# Reading a minibinder's interface with an iron chaperone

Our target is an iron chaperone from Cystobacterineae, possibly just one domain of it. The site is built largely from strands and loops, and it combines aromatic side chains with positively charged ones.

Target sequence: MATKTREPKPIDAYMASLTDPAAKKTLGALRMQLRKLLPGATETISYRMPTFKVDGNAVAGFAFFKTHCGYYPFSGGVVPVLKAELDGYTTSKSGITFLPDEPLPAKLVKKLVQARLAEIATRAKKPAVAKKKALPTRRVTDAAVKRGHRT

Our starting point is a helical minibinder of 64 residues: NEELIARIIGILMDEAGESSSVMNDPKKFEKFDKEAEKIFEEALKTGDLKQFAKDLEKLLKKVQ

The predicted pose of the binder on its target:
Amino acid sequence: MATKTREPKPIDAYMASLTDPAAKKTLGALRMQLRKLLPGATETISYRMPTFKVDGNAVAGFAFFKTHCGYYPFSGGVVPVLKAELDGYTTSKSGITFLPDEPLPAKLVKKLVQARLAEIATRAKKPAVAKKKALPTRRVTDAAVKRGHRT
Amino acid sequence: NEELIARIIGILMDEAGESSSVMNDPKKFEKFDKEAEKIFEEALKTGDLKQFAKDLEKLLKKVQ
């Protein structure tokens, strides 16, 4: 009956608020590309910017900051693994800066999305961070023994 | 003030984005987002940029 969440209109309002024509065009195209790459995603606003979520996990976000645009994979691991593909861009570990009239190439956006989805899938399995099993700096066998190590 | 807030969003994403515990846990992600939104709403309401900076510093320390 009530359809309170059927309106993905927060990004619509964000887009309508943009006054820079290049940013509006470029981020509008990016939004449509993300819809194609993430057909079941929830479109919402997080951190005051358009955000695409899959199963509660933020996958991609973008924003206009007056003189430049930002793309955010919501991860400190995505940008580093795509460092070669991001050569020539201004980046941080968790964001990519681009000009409103220089949109990110579609192939790059696809790689950014795929890398984040892969990261999410790996974390959903609770990756066993390779424990430095038997990191020898300290023997785990001090009390060796499973017998009565209880003090 | 809106321009300053927008720039701070970028900085916030840089700091929080390095925190895998925040970005990879949907509950922590939403909590951090709500805390940031409360700070942004207060700053827009009052125009008090000094308090805004203090509130953001406190929030960012939580992800460090």

The binder's first helix runs past target Phe65, Tyr72 and Ser94. Its second meets target Phe74, Arg116 and Arg123, and its third lies along target Tyr47 and Arg48.

Every structure and every change in binding we discuss is a computer prediction, with nothing measured. Each variant edits the binder and is compared with the parent, the best design up to that point.

## 1. F32I

We begin in the third helix, where binder Phe32 rests against target Tyr47. With isoleucine there, the modelled interface deteriorates sharply, and we keep the parent. The variant cannot be placed reliably on the target. Isoleucine is still hydrophobic, so what is missing may be the ring's reach and flat face.

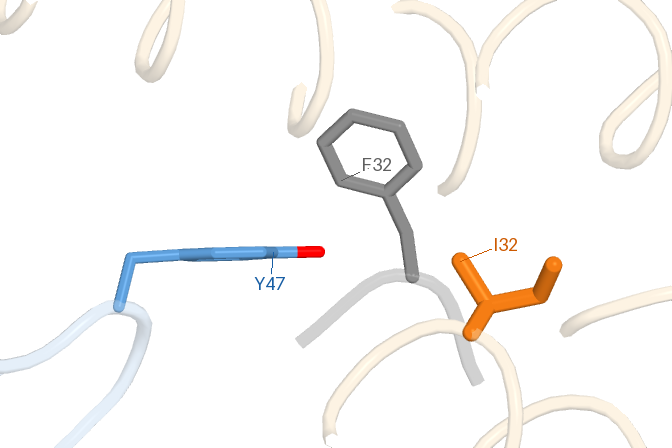
F32I beside target Tyr47, with the old side chain in gray, the new one in orange and the target in blue. Throughout, dashed lines are the polar contacts of just the one model drawn; the text follows the consensus of the predictions, so the two can differ.

## 2. E18K

Binder Glu18 lies against target Lys93, and this edit reverses its charge. The change is computed to be strongly unfavorable, so we set it aside. No dependable binding arrangement emerges, plausibly because one lysine now repels another.

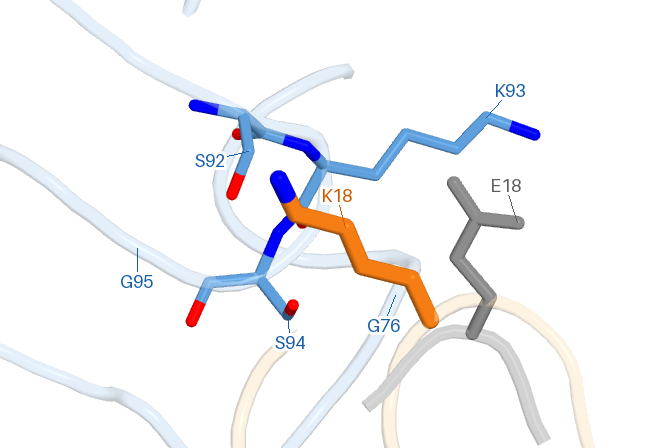
E18K laid onto the parent's pose, near target Ser92, Lys93 and Ser94.

## 3. D55E

Binder Asp55, in the fourth helix, has no lasting contact with the target. Lengthening it to glutamate leaves the modelled interface essentially unchanged, and the parent stays. Glu55 also remains out of contact, as we might expect from so conservative an edit. Elsewhere, binder Ser20 gains a hydrogen bond to target Arg123, with no evident benefit.

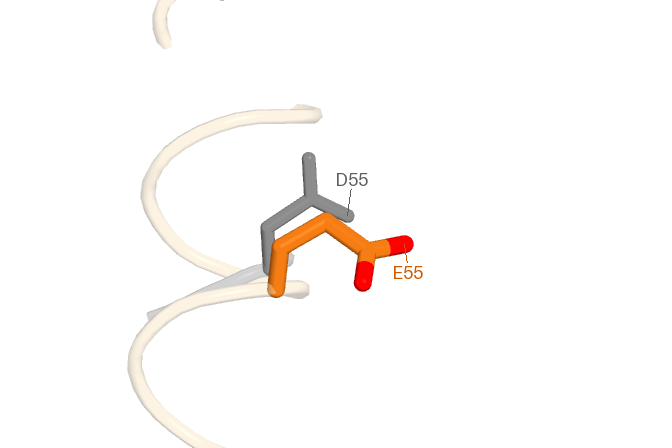
D55E, with no target residue close enough to draw.

## 4. M23Q

In the second helix, binder Met23 leans on target Phe74 while its backbone hydrogen-bonds to target Arg116. Glutamine is computed to be highly unfavorable and is dropped. The variant has no trustworthy placement. The two side chains are similar in length, but a polar amide is probably a poor substitute for methionine against this ring.

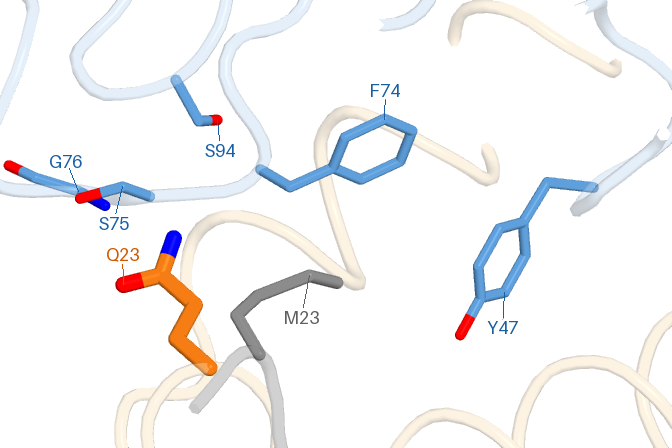
M23Q laid onto the parent's pose, near target Tyr47, Phe74 and Ser94.

## 5. A6V/I9V

Now we change two positions in the first helix. Binder Ala6 touches target Phe65, and binder Ile9 touches target Arg48 and Phe65. The modelled interface improves greatly, and this variant becomes the parent.

The binder shifts its pose. Val6 meets target Phe65 and His68, and Val9 meets target Tyr72. Binder Ile5 reaches Phe65 and binder Glu18 forms a salt bridge with target Lys93, while some contacts lapse, including binder Met13 with target Tyr47. The helix may sit better among the aromatic rings, but this variant cannot tell us which edit is responsible.

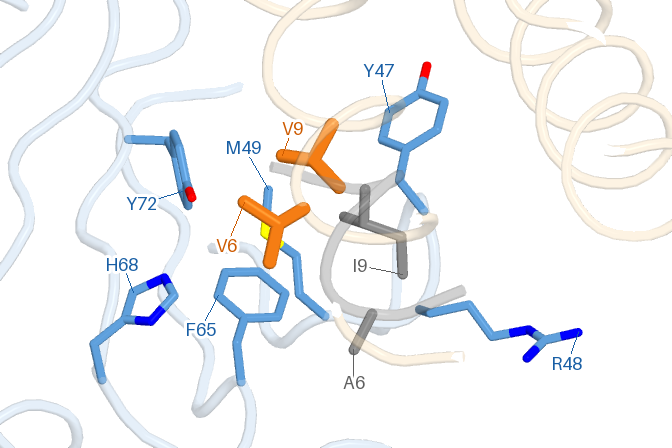
A6V/I9V among target Arg48, Phe65, His68 and Tyr72.

## 6. E15I

Binder Glu15, also in the first helix, makes no consistent contact with the target. When isoleucine replaces it, the modelled interface plainly improves, and we carry the edit forward. Ile15 does not engage the target either, so the contacts offer no explanation. An effect within the binder itself is possible.

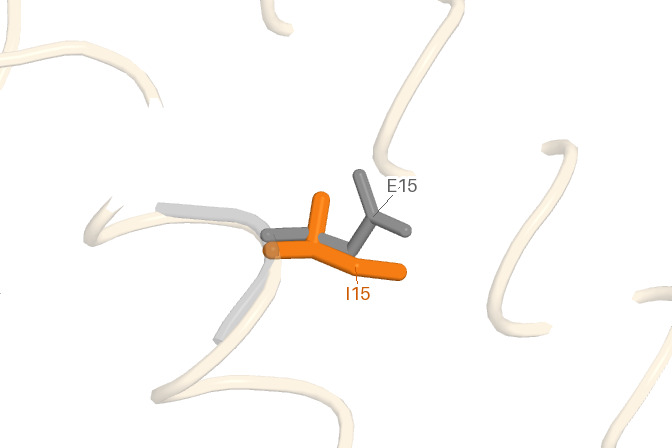
E15I, with no target residue near enough to show.

## 7. G17Q/E37F

Binder Gly17 just grazes target Ser75, Gly76 and Ser94. Binder Glu37 lies against target Tyr47 and hydrogen-bonds to its backbone. Together, glutamine and phenylalanine are computed to be very unfavorable, and neither is kept.

Gln17 hydrogen-bonds to the backbone of target Phe74, Ser75 and Ser94. Phe37 rests on target Arg48, giving up the bond to Tyr47. Binder Ile5 and Val9 lose contact with target Phe65 and Tyr72, respectively. Either edit could be responsible, but notice that new hydrogen bonds do not guarantee a better prediction.

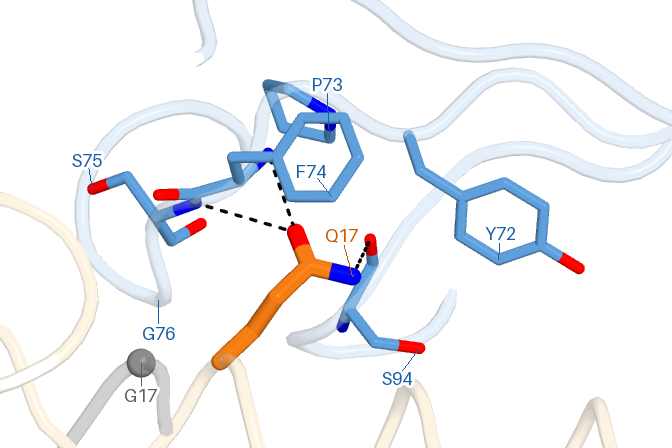
G17Q, one edit of the pair, near target Phe74, Ser75, Gly76 and Ser94.

## 8. G17H

Here binder Gly17, which skims the target loops around Ser75 and Ser94, changes alone to histidine. The modelled interface deteriorates badly, so glycine stays.

The pose shifts, with His17 against target Ser75 and its backbone bonded to target Arg123. Binder Met23 leaves target Phe74, and binder Asn24 no longer rests on Arg123. Both variants at position 17 fit the idea that there is little room for a side chain here.

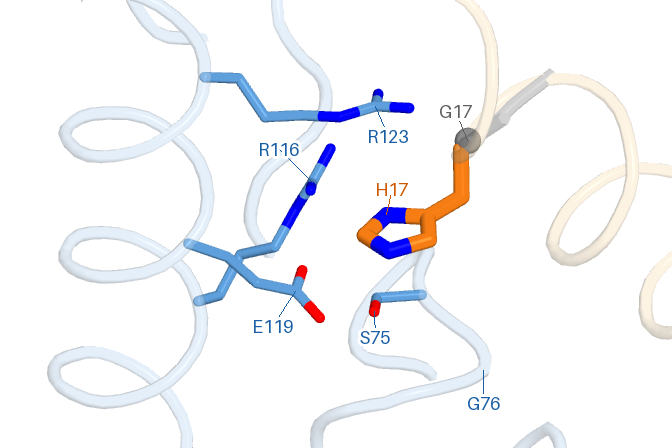
G17H with the parent laid onto the new pose, near target Ser75, Gly76, Arg116 and Arg123.

## 9. D14H/D25S

Binder Asp14 hydrogen-bonds to target Ser92, while binder Asp25, in a loop, brushes target Asn57 and Arg123. Replacing them with histidine and serine is computed to be strongly unfavorable, and the parent stands.

His14 only grazes target Ser94, and Ser25 only grazes Asn57. Binder Glu37 also loses its hold on target Tyr47. Removing acids near a basic surface could be costly, though we cannot divide the effect between the edits.

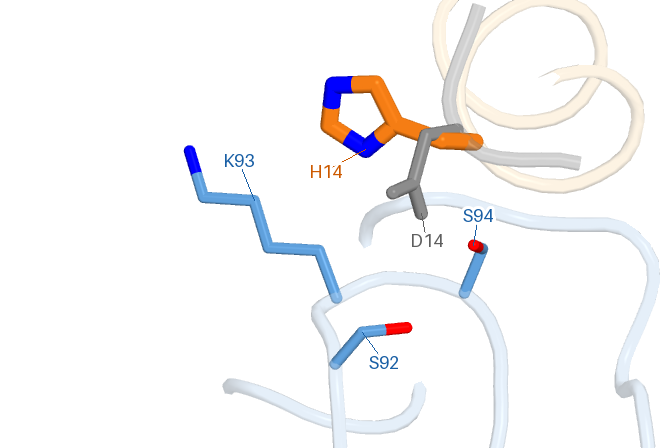
D14H, one edit of the pair, beside target Ser92, Lys93 and Ser94.

## 10. E2D

Near the binder's amino terminus, Glu2 lightly touches target Phe64, Phe65 and Lys66. Aspartate makes no appreciable difference to the modelled interface, and we retain the parent. Asp2 settles against Phe65 and Lys66 and hydrogen-bonds to the Lys66 backbone. Contacts at a helix end, which is often mobile, may count for little.

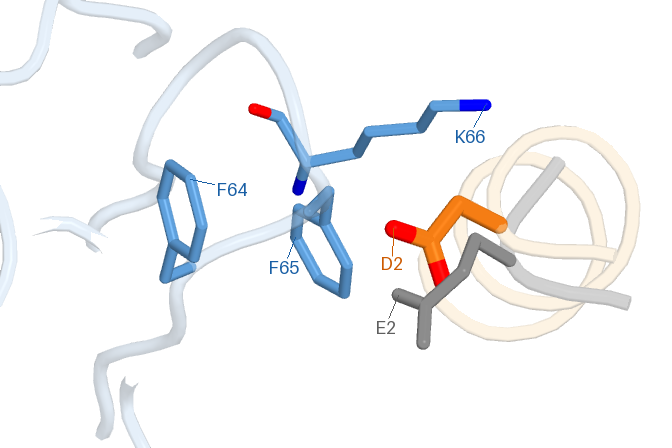
E2D beside target Phe64, Phe65 and Lys66.

## 11. V6A

Binder Val6 touches target Phe65 and His68, and this edit restores the original alanine. The change is computed to be clearly favorable, giving us a new parent.

Ala6 keeps Phe65 and lets go of His68. Binder Met13 regains target Tyr47, binder Glu37 reaches target Ser46, and binder Glu2 bonds to the backbone of target Lys66. A smaller side chain may let the helix settle better. This also points to I9V as the useful half of variant 5, although we never see it alone on the starting design.

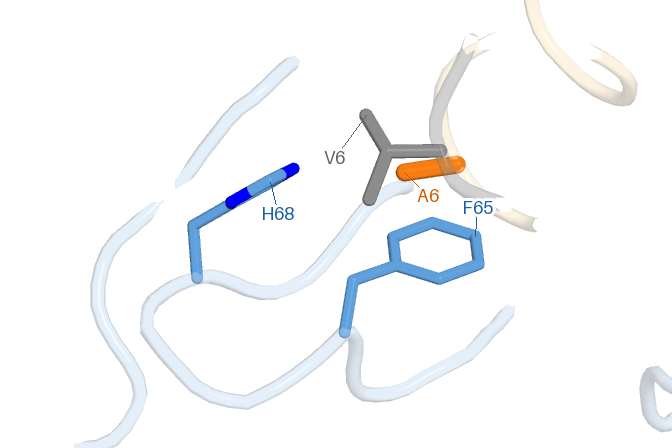
V6A beside target Phe65 and His68.

## 12. E41L

Binder Glu41, in the third helix, forms a salt bridge with target Arg48. With leucine, the modelled interface comes out about level, so the parent remains. Leu41 makes no persistent contact, and the links just gained by binder Glu2 and Glu37 disappear. The salt bridge seems dispensable, perhaps because water competes for both charges.

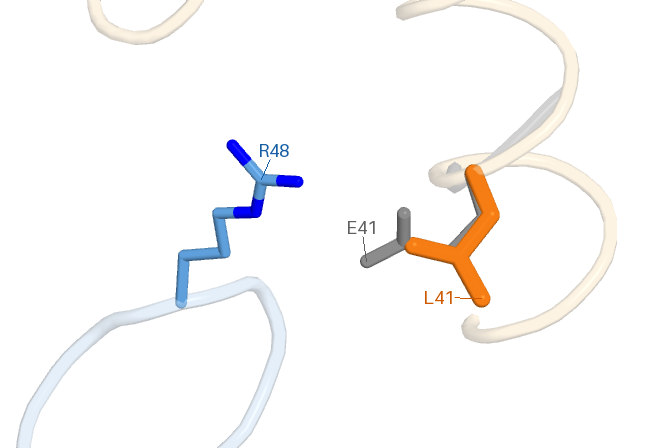
E41L beside target Arg48.

## 13. L44D

About a turn further along, binder Leu44 rests against the same target Arg48. Aspartate is computed to be severely unfavorable and is discarded. The prediction cannot settle on a bound arrangement. Although an acid might pair with arginine, leucine can cover its hydrocarbon stem and may support the binder's own fold. Aspartate is also a poor helix former.

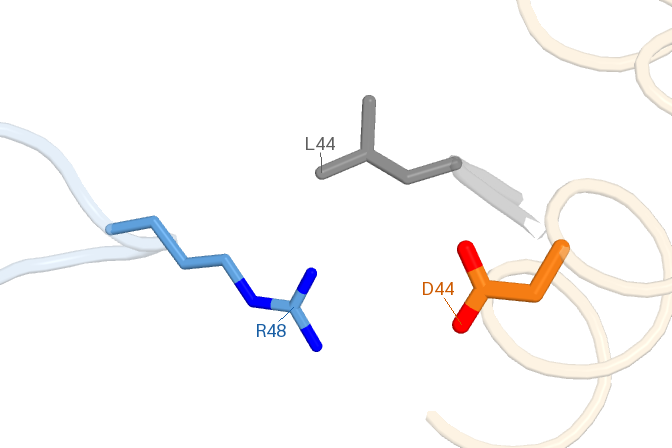
L44D beside target Arg48.

## 14. D25A

In the current parent, binder Asp25 lies against target Arg123 and forms a salt bridge with it. On trimming it to alanine, the modelled interface plainly deteriorates, so we keep aspartate.

Ala25 only brushes target Asn57 and Arg123. Binder Asn24 picks up target Glu119, but binder Met13 loses target Tyr47. The negative charge probably matters here, which also fits the variant containing D25S.

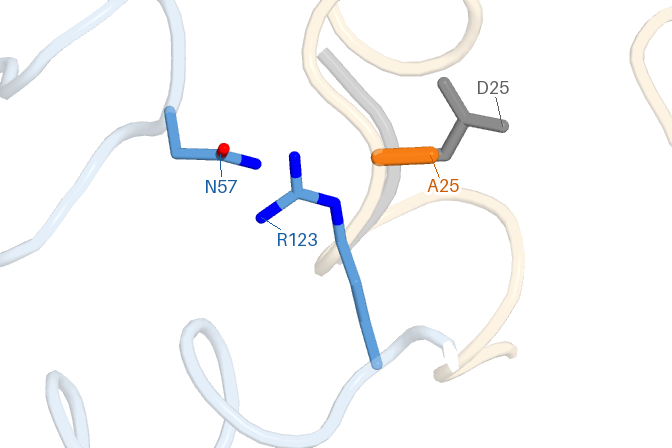
D25A near target Asn57 and Arg123.

## 15. E37Y/E41Q

Binder Glu37 contacts target Ser46 and Tyr47, bonding to the Tyr47 backbone, and binder Glu41 pairs with target Arg48. Tyrosine and glutamine together are computed to be unfavorable, and we do not adopt them.

Tyr37 scarcely reaches Tyr47, Gln41 has no stable partner, and binder Pro26 loses target Asn57. Since position 41 tolerates leucine, suspicion falls on the loss of Glu37, though that edit is not isolated.

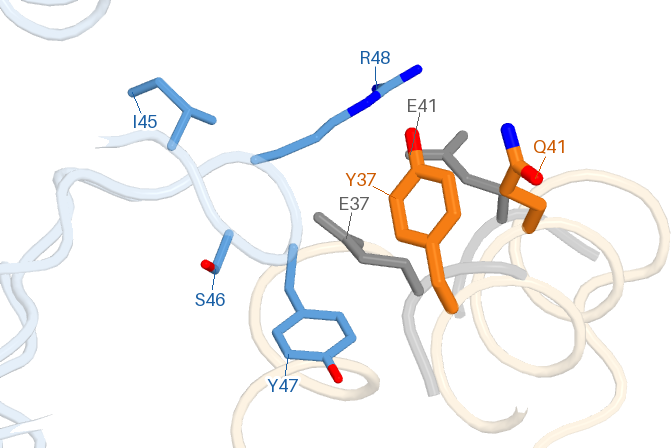
E37Y/E41Q beside target Ile45, Ser46, Tyr47 and Arg48.

## 16. I5V

Binder Ile5 sits against target Phe65, and valine shortens it by one carbon. The modelled interface holds roughly steady, and the parent is unchanged. Val5 still meets Phe65, suggesting that either branched hydrophobic residue serves.

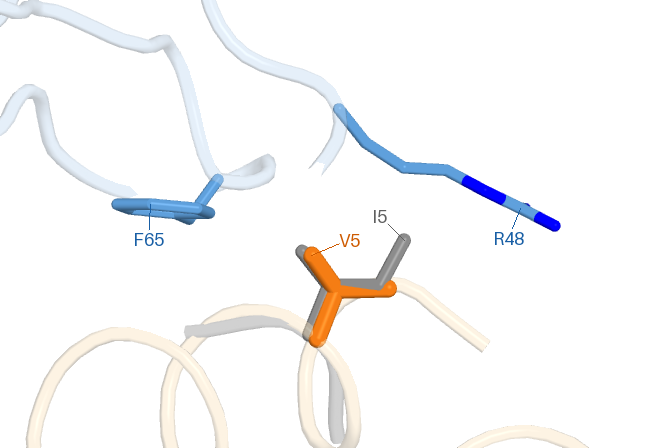
I5V near target Arg48 and Phe65.

## 17. M23Y

We return to binder Met23, with its side chain on target Phe74 and its backbone bonded to target Arg116. With tyrosine, the modelled interface deteriorates steeply, and methionine stays.

Tyr23 keeps both interactions, and binder Glu18 gains a salt bridge to target Lys93. However, binder Asp25 loses its bridge to target Arg123, binder Pro26 leaves target Asn57, and binder Val9 leaves target Phe65. Taking this with M23Q, we can infer that the spot suits a flexible, nonpolar side chain.

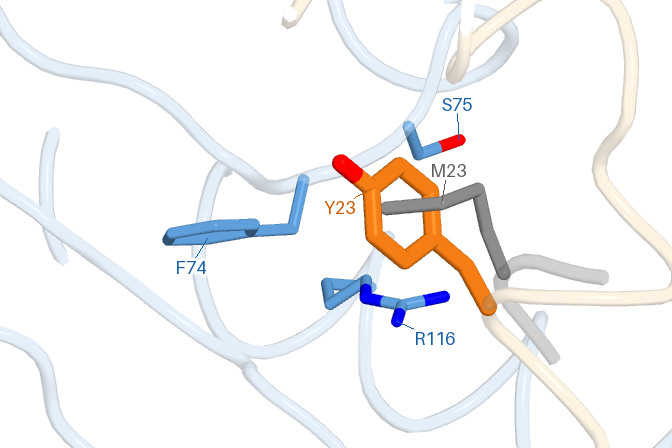
M23Y near target Phe74, Ser75 and Arg116.

## 18. E2T

Binder Glu2 now touches target Lys66 and hydrogen-bonds to its backbone. Threonine is computed to be about neutral, and we stay with the parent. Thr2 contacts target Phe65 and Lys66 without that bond, and binder Met13 loses target Tyr47. As with aspartate, the position appears forgiving.

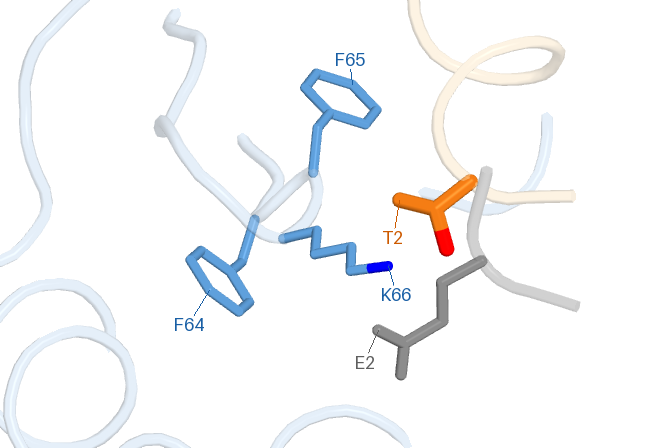
E2T beside target Phe64, Phe65 and Lys66.

## What the predictions favor

The best design is variant 11, which differs from the start by I9V/E15I. Its interface is confidently predicted and is computed to be far more favorable than the starting one.

Final sequence: NEELIARIVGILMDIAGESSSVMNDPKKFEKFDKEAEKIFEEALKTGDLKQFAKDLEKLLKKVQ

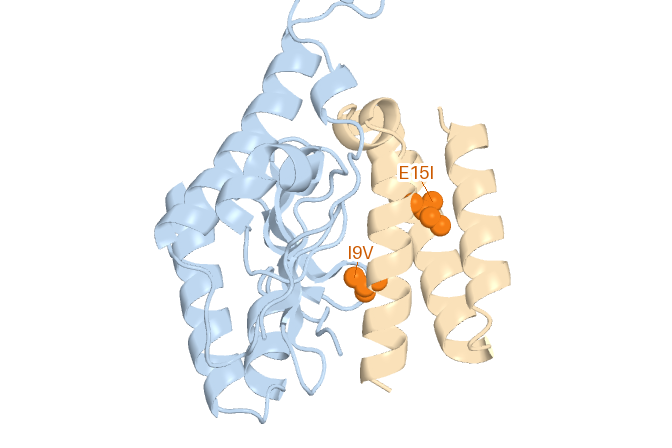
The whole final complex, with the target in pale blue, the binder in pale orange and the side chains that differ from the start as orange spheres.

Along the binder's first helix, the predictions favor compact hydrophobic residues: isoleucine or valine at 5 and alanine at 6 against target Phe65, and valine at 9 among target Met49, Phe65 and Tyr72. Binder Met13, never varied, lies among target Tyr47, Tyr72 and Phe74. Isoleucine is preferred to glutamate at 15, for reasons the contacts leave open.

Further along the binder, they favor methionine at 23 against target Phe74 and leucine at 44 against target Arg48. Phenylalanine is preferred at 32, although it has no lasting target contact in the final model.

Among the binder's acids, Asp25 is favored opposite target Arg123, and glutamate is preferred to lysine at 18, near target Lys93. Asp14 by target Ser92 and Glu37 by target Tyr47 look worth keeping, though the evidence comes only from paired edits. Binder positions 2, 41 and 55 tolerate the single edits tried.

Finally, the predictions argue against bulk in place of binder Gly17, a positive charge facing target Lys93, an acid at binder position 44, and an amide or a rigid ring in place of binder Met23.